Design review of an antibody Fv against arylsulfate sulfotransferase

The target was arylsulfate sulfotransferase, or possibly one domain of it: MQKRSLSIAGHRTSIALEPEFWAGLEAIAAERRLSLASLVREIDETRTVQNLSSALRLFVLAFYRDQRIG

The starting design paired a heavy and a light variable domain: VH: QVHLVQSGAEVKEPGSSVTVSCKASGGSSNSRVISWVRQAPGQGLEWMGGISSAIGTATSAQRFQGRVTFTADESTTTVYMDLSSLRSDDTAVYYCARLGYNDDDDDDSSSSYYMESWGQGTLVTVSS VL: EIVMTQSPATLSLSSGERATLSCRASRSVGSVLAWYQQKPGQAPRLLIYDASKRATGFSARFAGSGSGTEFTLTISSLQSEDSAIYYCQQYYDKPSKTFGQGTKVEIK

Modelled complex:
Amino acid sequence: MQKRSLSIAGHRTSIALEPEFWAGLEAIAAERRLSLASLVREIDETRTVQNLSSALRLFVLAFYRDQRIG
Amino acid sequence: QVHLVQSGAEVKEPGSSVTVSCKASGGSSNSRVISWVRQAPGQGLEWMGGISSAIGTATSAQRFQGRVTFTADESTTTVYMDLSSLRSDDTAVYYCARLGYNDDDDDDSSSSYYMESWGQGTLVTVSS
Amino acid sequence: EIVMTQSPATLSLSSGERATLSCRASRSVGSVLAWYQQKPGQAPRLLIYDASKRATGFSARFAGSGSGTEFTLTISSLQSEDSAIYYCQQYYDKPSKTFGQGTKVEIK
């Protein structure tokens, strides 16, 4: 578990994710030419689940699953 | 300054569908999320959902799930709202709005998902 | 879903008076609340974000306050151009964002 502090919607938020998920988010951010904070904020803005860490993991999973499918 | 221009007014029959476009131009923006809000005549504002063109995700309000679809065309900087199975109580002005935030590291420049810029509105009339 | 309730429905005051508009949330939204001003025939315009931060282009006569479930918009020294409908909106809940029903401010 790695903790990082990010500014989300005007609040400093501490987020804990496994290193593999941080690496996934960083790779997606680079591909989309977004900062990590911007990517996390976009996911936070459009998420449907209450837990942000869960939303981030699900986003990473869906991104790589969708590349494989299609 | 981001400028949002929406497609023109529409008159539709019940049971049909409508597509409203929202084209962004000018200025720079740190957020690429466009929200959609409607306002029935003489009524308040109702959030419908939104889309991030940056990551390709969309969210809709539960009352519109199954009827509303949001899409984006990054090459033309345009987002679209498609509302199907129209009925007379869908008569409203439909607004797009771009979310804003401040990426300044200053404590007084906190980021938030406020609706910073609004389109001019698109009247959709569903005849009875 | 979080229900936003505004009061009063209409506020009719003389020029120069102090207007106080209330917004109540059915559950705590922290400070994740905005106010919008809408004039007839126009789109809404962002006025206050994060409960108390004023948007660019509005004078210091507009002040937002509150947190949790109760919020206030104050307009000191009311002017004719302030005649509009004011909506509060929470953006705390995910995914839904809900607006209050509005408070119409009129100048006598």

Residues are numbered sequentially along each chain, not by an antibody convention. All structures, and all verdicts on whether binding rose, fell or held, came from computation rather than measurement.

The starting design sat across the target helix running through Arg41 to Thr46, an acidic face bearing Glu42, Asp44 and Glu45. Heavy CDR-H1 and CDR-H2 gathered around target Glu42, with CDR-H2 reaching Ile43 and Phe59. CDR-H3 lay against target Ala9, Arg41, Asp44 and Glu45, while light CDR-L3 met Glu45 and the following loop at Arg47 and Thr48. Each round was built on the baseline, the best design up to that point.

Round 1. Heavy p.Arg32Lys changed a CDR-H1 residue whose backbone hydrogen-bonded to target Glu42. The variant was compared with the baseline, and its predicted binding was judged equivalent, so it was not adopted. Lysine kept the bond and packed against Glu42, while heavy Ala54 lost touch with target Leu34. A bond made by the backbone probably asked little of the side chain.

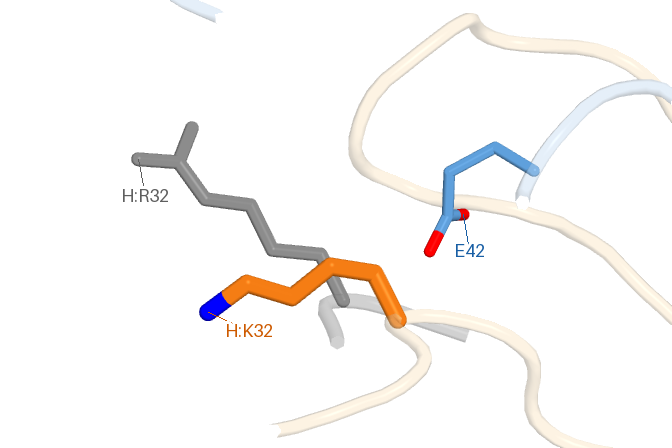
Heavy p.Arg32Lys beside target Glu42, with the old side chain in gray, the new one in orange and target residues in blue. Each close-up shows one of several predicted models, with close polar atoms joined by dashes; the description keeps to bonds found in a majority of the models.

Round 2. Light p.Lys97His replaced the CDR-L3 lysine that formed a salt bridge with target Glu45. In the model, this binder underperformed the baseline and was dropped. It could not be placed reliably on the target. Histidine is shorter and mostly uncharged at neutral pH, so it probably could not sustain the bridge.

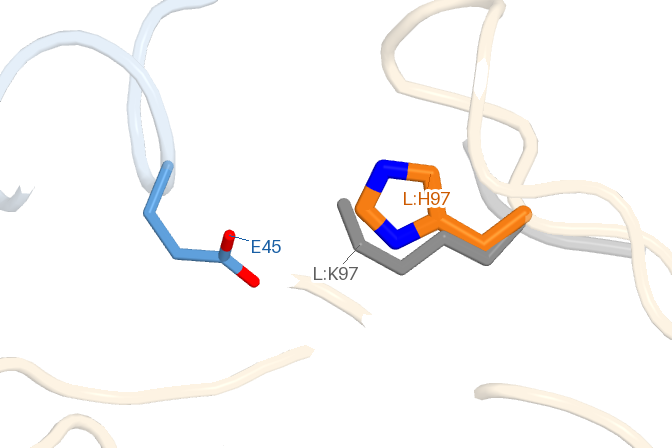
Light p.Lys97His near target Glu45, with the variant laid onto the earlier design's pose.

Round 3. Heavy p.Val33Ile enlarged a CDR-H1 residue that rested on target Glu45. The substitution was predicted to be binding-neutral, and valine stayed. Isoleucine reached target Glu42 as well, but heavy Tyr113 lost its hold on target Asp44, and heavy Thr59 traded its hydrogen bond to the target Thr46 backbone for packing. The gains and losses may have cancelled.

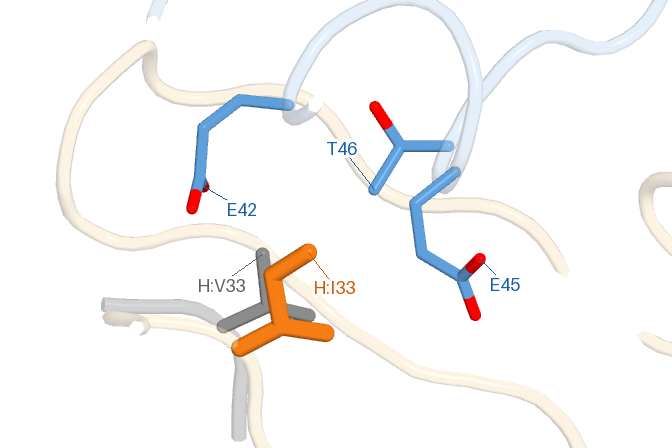
Heavy p.Val33Ile with target Glu42, Glu45 and Thr46.

Round 4. Heavy p.Ser52Thr added a methyl group to the CDR-H2 serine that hydrogen-bonded to target Glu42. The binder ended up with weaker predicted binding, and the baseline stood. No dependable pose emerged. Since threonine retains a hydroxyl, the likelier problem was a branched side chain in a tight space.

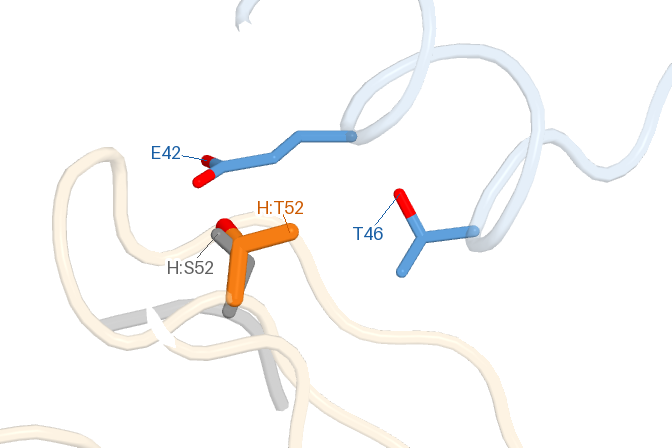
Heavy p.Ser52Thr with target Glu42 and Thr46.

Round 5. Light p.Lys94Asp reversed the charge of a CDR-L3 residue that lay against target Arg47. Set against the baseline, its computed binding was judged worse, and it was discarded. Its placement was uncertain. Aspartate might have complemented Arg47, but it also brought negative charge toward target Asp44 and Glu45, which may have mattered more.

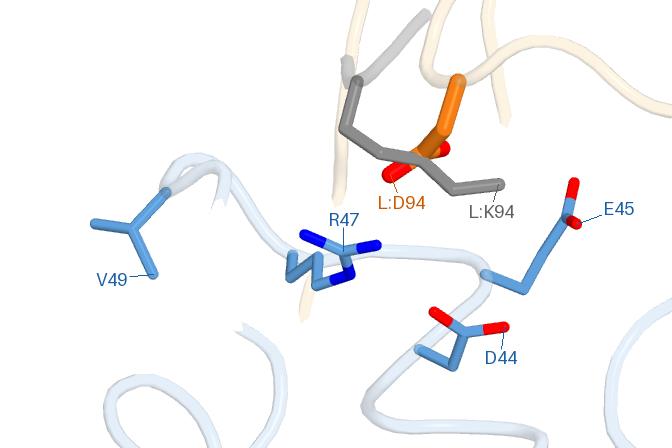
Light p.Lys94Asp with target Asp44, Glu45, Arg47 and Val49.

Round 6. This round combined heavy p.Tyr113Glu/light p.Lys94Tyr. Heavy Tyr113, in CDR-H3, had packed against target Ala9, Asp44 and Glu45 and hydrogen-bonded to Asp44, and light Lys94 had leaned on target Arg47. The binder bearing both was predicted to fall far short of the baseline, and neither was kept. The model found no convincing arrangement. Adding an acid and removing a base beside an acidic surface was a plausible cause, though the two effects could not be separated.

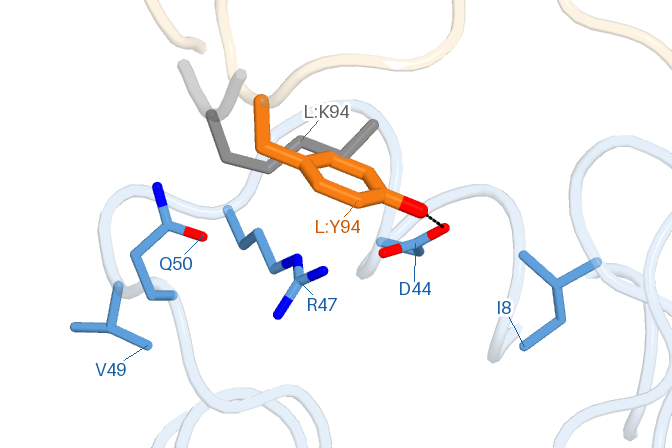
Light p.Lys94Tyr with target Ile8, Asp44, Arg47, Val49 and Gln50.

Round 7. Heavy p.Arg32Gln/p.Ser52Gly altered two residues that hydrogen-bonded to target Glu42, the first through its backbone. The pair was computed to be neutral for binding and was not carried forward. Both new residues only grazed the target, but heavy Ser31 and the heavy Ala54 backbone took up bonds to Glu42, and heavy Val33 packed against it. Heavy Thr59 and Tyr101 lost hydrogen bonds, and heavy Tyr113 packed less. Neighbours apparently compensated around Glu42, suggesting that the hydroxyl at heavy 52 was dispensable in this setting.

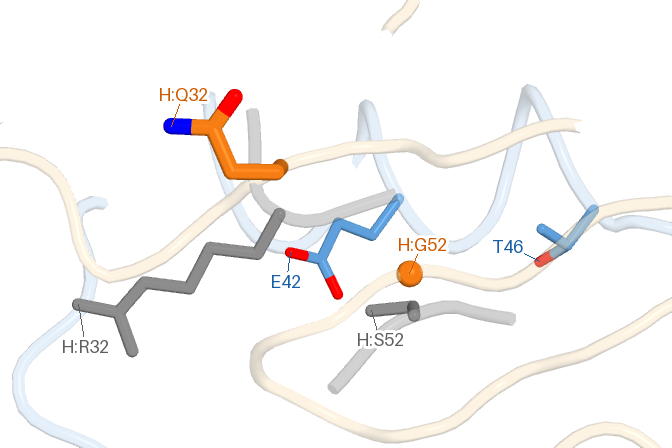
Heavy p.Arg32Gln/p.Ser52Gly with target Glu42 and Thr46.

Round 8. Heavy p.Ser52Arg/p.Tyr113Asp replaced the serine bonded to target Glu42 and the tyrosine lying over target Ala9, Asp44 and Glu45. The binder ended up binding far worse in the prediction, leaving the baseline unchanged. There was no trustworthy pose to inspect. Arginine may have been too large for its site despite its favorable charge, and aspartate may have been repelled by the target's acids; either or both could have been responsible.

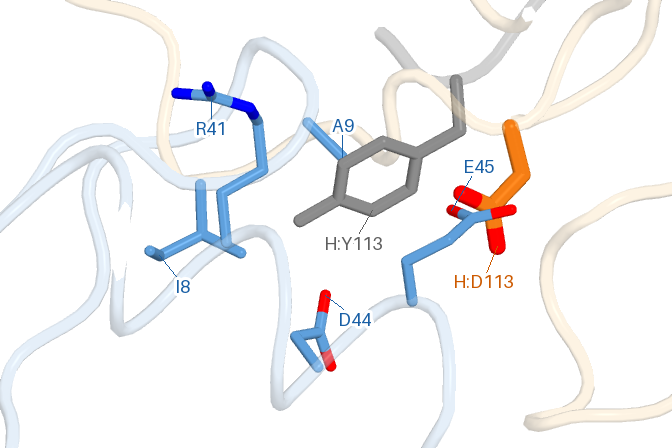
Heavy p.Tyr113Asp near target Ile8, Ala9, Arg41, Asp44 and Glu45, with the variant laid onto the earlier design's pose.

Round 9. Heavy p.Ser31Leu changed a CDR-H1 serine that only brushed target Glu42. Measured against the baseline in computation, its binding was judged worse, and serine remained. The complex was not modelled with confidence, and so slight an original contact explained little. A bulky nonpolar group may have fitted poorly beside the carboxylate or disturbed the loop.

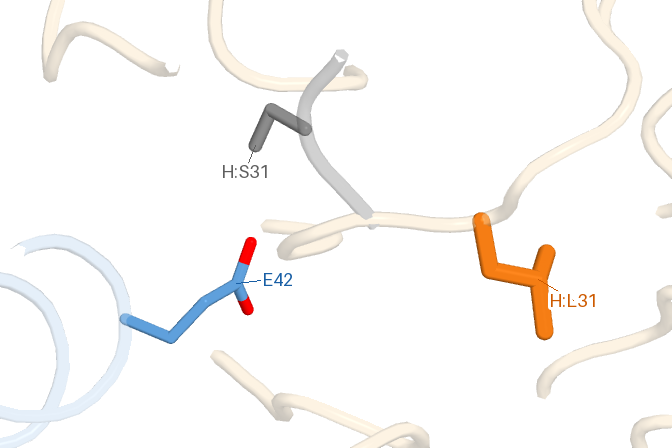
Heavy p.Ser31Leu near target Glu42, with the variant laid onto the earlier design's pose.

Round 10. Heavy p.Ile34Thr/p.Tyr113Leu changed a CDR-H1 residue with no steady target contact and the tyrosine touching target Ala9, Asp44 and Glu45. This binder was predicted to outperform the baseline and replaced it, carrying both substitutions forward. Heavy Thr34 stayed clear of the target, while heavy Leu113 packed on target Arg41 and Glu45 and bonded to Glu45 through its backbone. Light Lys94 gained salt bridges to target Asp44 and Glu45, and heavy Ser52 packed on target Glu42. Light Pro95 left target Thr48, and heavy Thr59 lost its bond to the target Thr46 backbone. The smaller leucine may have let the lysine reach the acids, but neither substitution was tested alone.

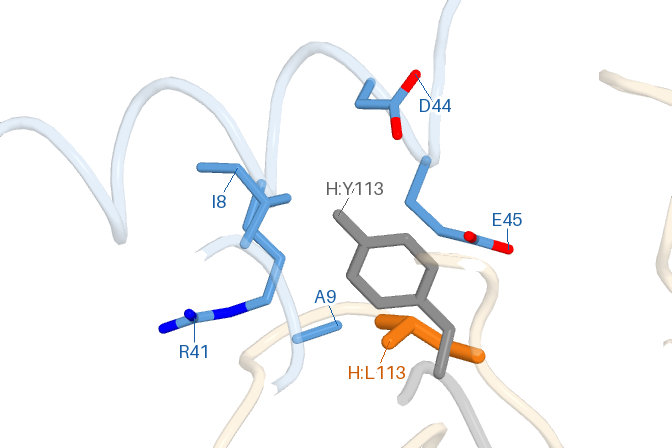
Heavy p.Tyr113Leu with target Ile8, Ala9, Arg41, Asp44 and Glu45.

Round 11. Heavy p.Tyr101Met replaced a CDR-H3 tyrosine that packed on target Ala9 and Arg41 and hydrogen-bonded to Arg41. It was a predicted loss for binding and was set aside. Methionine kept only the packing on Arg41, and light Lys94 lost its bridge to target Glu45. The site seemed to need the broad ring and hydroxyl that a flexible thioether could not supply.

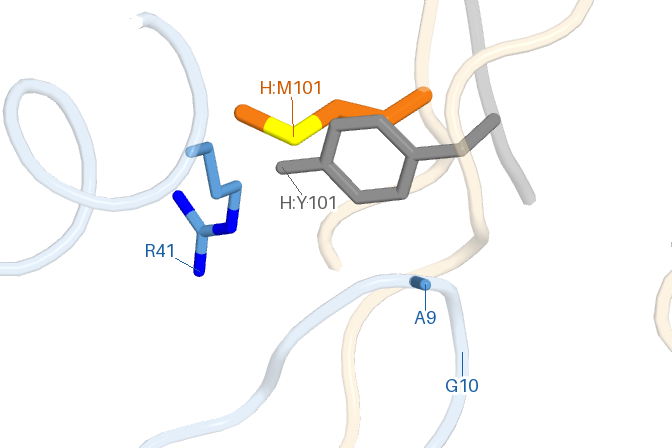
Heavy p.Tyr101Met with target Ala9, Gly10 and Arg41.

Round 12. Heavy p.Leu113Asp put an acid in place of the leucine that packed on target Arg41 and Glu45 and made a backbone bond to Glu45. The binder ended up with far poorer computed binding, so leucine stayed. No pose was well supported. Here the acid came alone, strengthening the inference from rounds 6 and 8 that negative charge at heavy 113 conflicted with target Asp44 and Glu45.

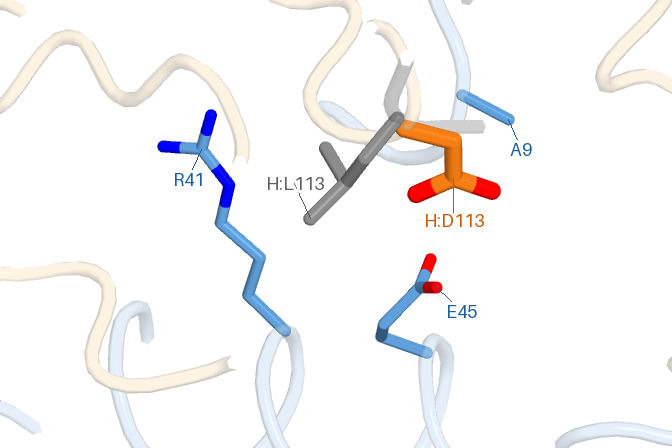
Heavy p.Leu113Asp with target Ala9, Arg41 and Glu45.

Round 13. Heavy p.Ile55Leu moved the branch point of a CDR-H2 side chain nestled against target Glu42, Ile43 and Phe59. When the variant was compared with the baseline, its predicted binding was judged worse, and isoleucine was retained. Leucine kept those partners and added target Leu39, so the contacts did not explain the decline. Isoleucine's shape may simply have suited the patch better.

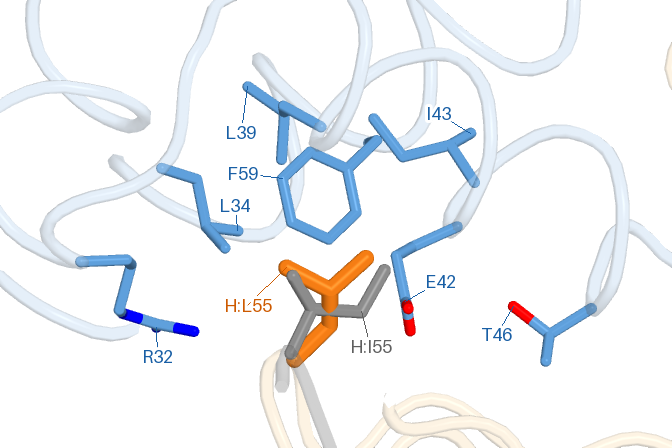
Heavy p.Ile55Leu with target Leu39, Glu42, Ile43 and Phe59 among the surrounding residues.

Round 14. Light p.Pro95Met changed a CDR-L3 proline that by then only skimmed target Arg47. The binder bearing it outperformed the baseline in the model and became the new baseline. Methionine lay along target Thr48, Val49 and Gln50. Its long, flexible, nonpolar side chain probably covered loop surface that proline could not reach.

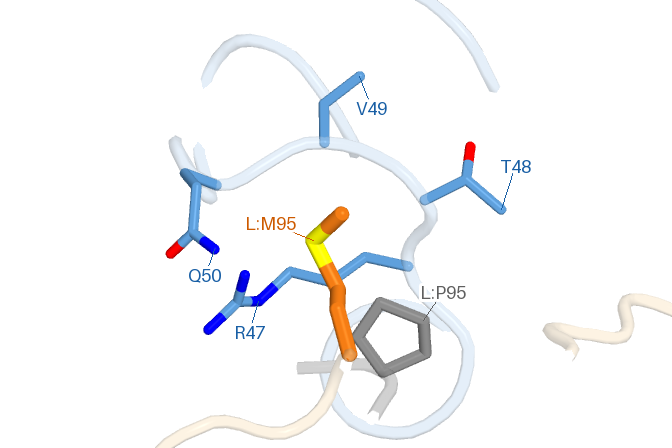
Light p.Pro95Met with target Arg47, Thr48, Val49 and Gln50.

Round 15. Heavy p.Ser31Tyr/p.Ile51Thr changed residues in CDR-H1 and CDR-H2 that had only marginal contact with target Glu42 and Thr46, respectively. Together they were a large predicted loss for binding and were not kept. Heavy Tyr31 packed on target Ser38 and Glu42, heavy Thr51 remained marginal, and the pose shifted. Heavy Leu113 reached target Ala9 and light Val32 reached target His11, but the backbone bonds from heavy Asn30 and Arg32 to target Arg41 and Glu42 disappeared, as did heavy Val33's packing on target Thr46. Bulk at heavy 31 may have displaced CDR-H1, which would agree with round 9, though the threonine could also have contributed.

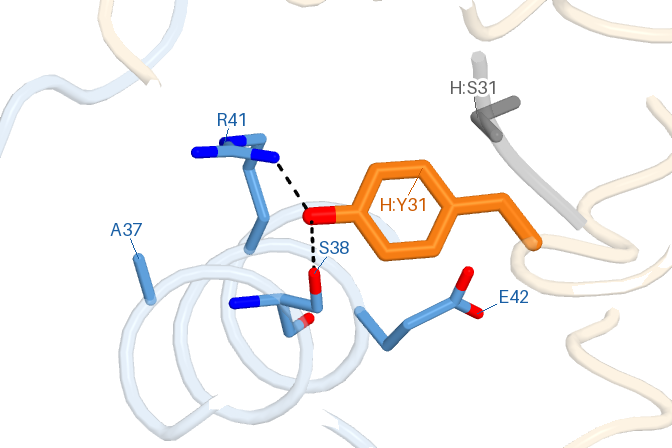
Heavy p.Ser31Tyr with target Ala37, Ser38, Arg41 and Glu42.

Round 16. Light p.Lys94Asp was tried on the current baseline, where the lysine packed against and bridged target Asp44 and Glu45 while also resting on the like-charged Arg47. The binder ended up binding far worse by prediction, and lysine remained. Aspartate formed a salt bridge with Arg47 but sat close to both acids, and heavy Asn30 lost its backbone bond to target Arg41. The acids evidently outweighed the arginine. The penalty exceeded that in round 5, perhaps because there were now salt bridges to lose.

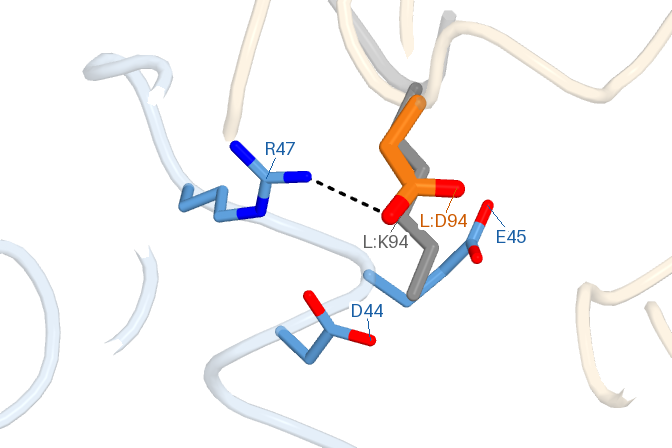
Light p.Lys94Asp with target Asp44, Glu45 and Arg47.

Round 17. Heavy p.Ser111Gly removed a CDR-H3 side chain that packed on target Ile8 and hydrogen-bonded to target Asp44. Against the baseline, its computed binding was judged better, and it was adopted. Glycine made only glancing contact with target Ile8, Ala9 and His11. Heavy Leu113 lost its backbone bond to target Glu45, and light Lys94 no longer had its charge close to target Arg47. The contacts did not clearly account for the gain, though eased repulsion or a freer loop backbone may have helped.

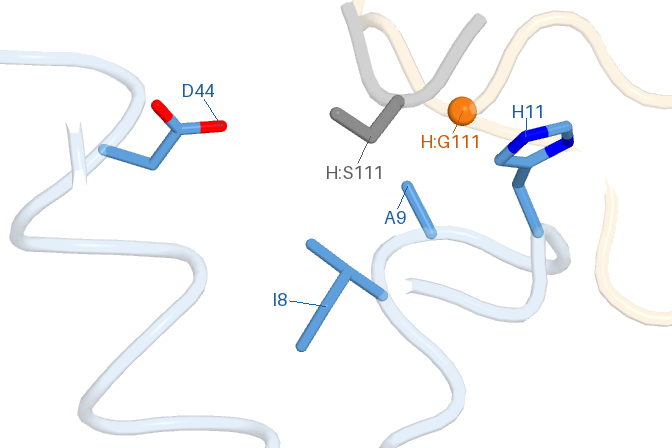
Heavy p.Ser111Gly with target Ile8, Ala9, His11 and Asp44.

The best design overall carried heavy p.Ile34Thr/p.Ser111Gly/p.Tyr113Leu and light p.Pro95Met. It was predicted to bind far better than the starting design, with a confidently modelled interface.

Its sequence was: VH: QVHLVQSGAEVKEPGSSVTVSCKASGGSSNSRVTSWVRQAPGQGLEWMGGISSAIGTATSAQRFQGRVTFTADESTTTVYMDLSSLRSDDTAVYYCARLGYNDDDDDDSSGSLYMESWGQGTLVTVSS VL: EIVMTQSPATLSLSSGERATLSCRASRSVGSVLAWYQQKPGQAPRLLIYDASKRATGFSARFAGSGSGTEFTLTISSLQSEDSAIYYCQQYYDKMSKTFGQGTKVEIK

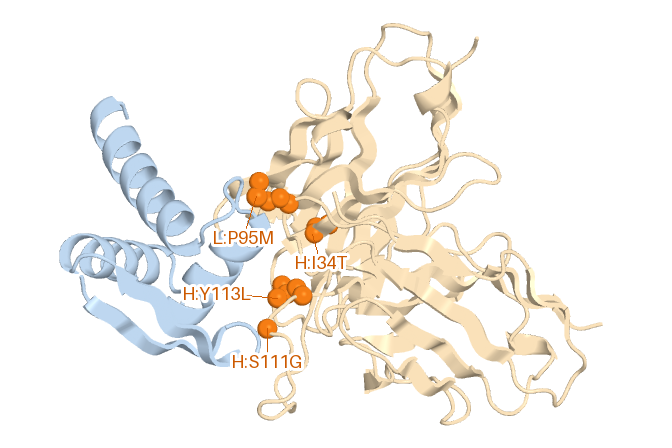
The whole final complex, with the target in pale blue, the binder in pale orange and the side chains that differ from the start as orange spheres.

The predictions favored a binder that gripped the target helix from Arg41 to Thr46 and extended to either side. They favored lysines at light 94 and 97 to meet target Asp44 and Glu45, tyrosine at heavy 101 against target Arg41, and isoleucine at heavy 55 on target Ile43 and Phe59. An uncharged packing residue suited heavy 113, with leucine arriving alongside heavy Thr34. Around target Glu42, small residues at heavy 31 and 52 fared best, and the backbones of heavy Asn30 and Arg32 held the helix, with some latitude for the side chain at 32.

At the edges, the predictions favored methionine at light 95 along target Thr48 to Gln50, and glycine at heavy 111, near where heavy Ser109 bonded to target Ala9 and His11 in the final model. They argued against acids at heavy 113 or light 94, added bulk at heavy 31 or 52, and histidine at light 97. They also warned against choosing by contacts alone, since heavy Leu55 touched more of the target and was predicted to bind worse, while heavy Gly111 gave up a hydrogen bond and was predicted to bind better.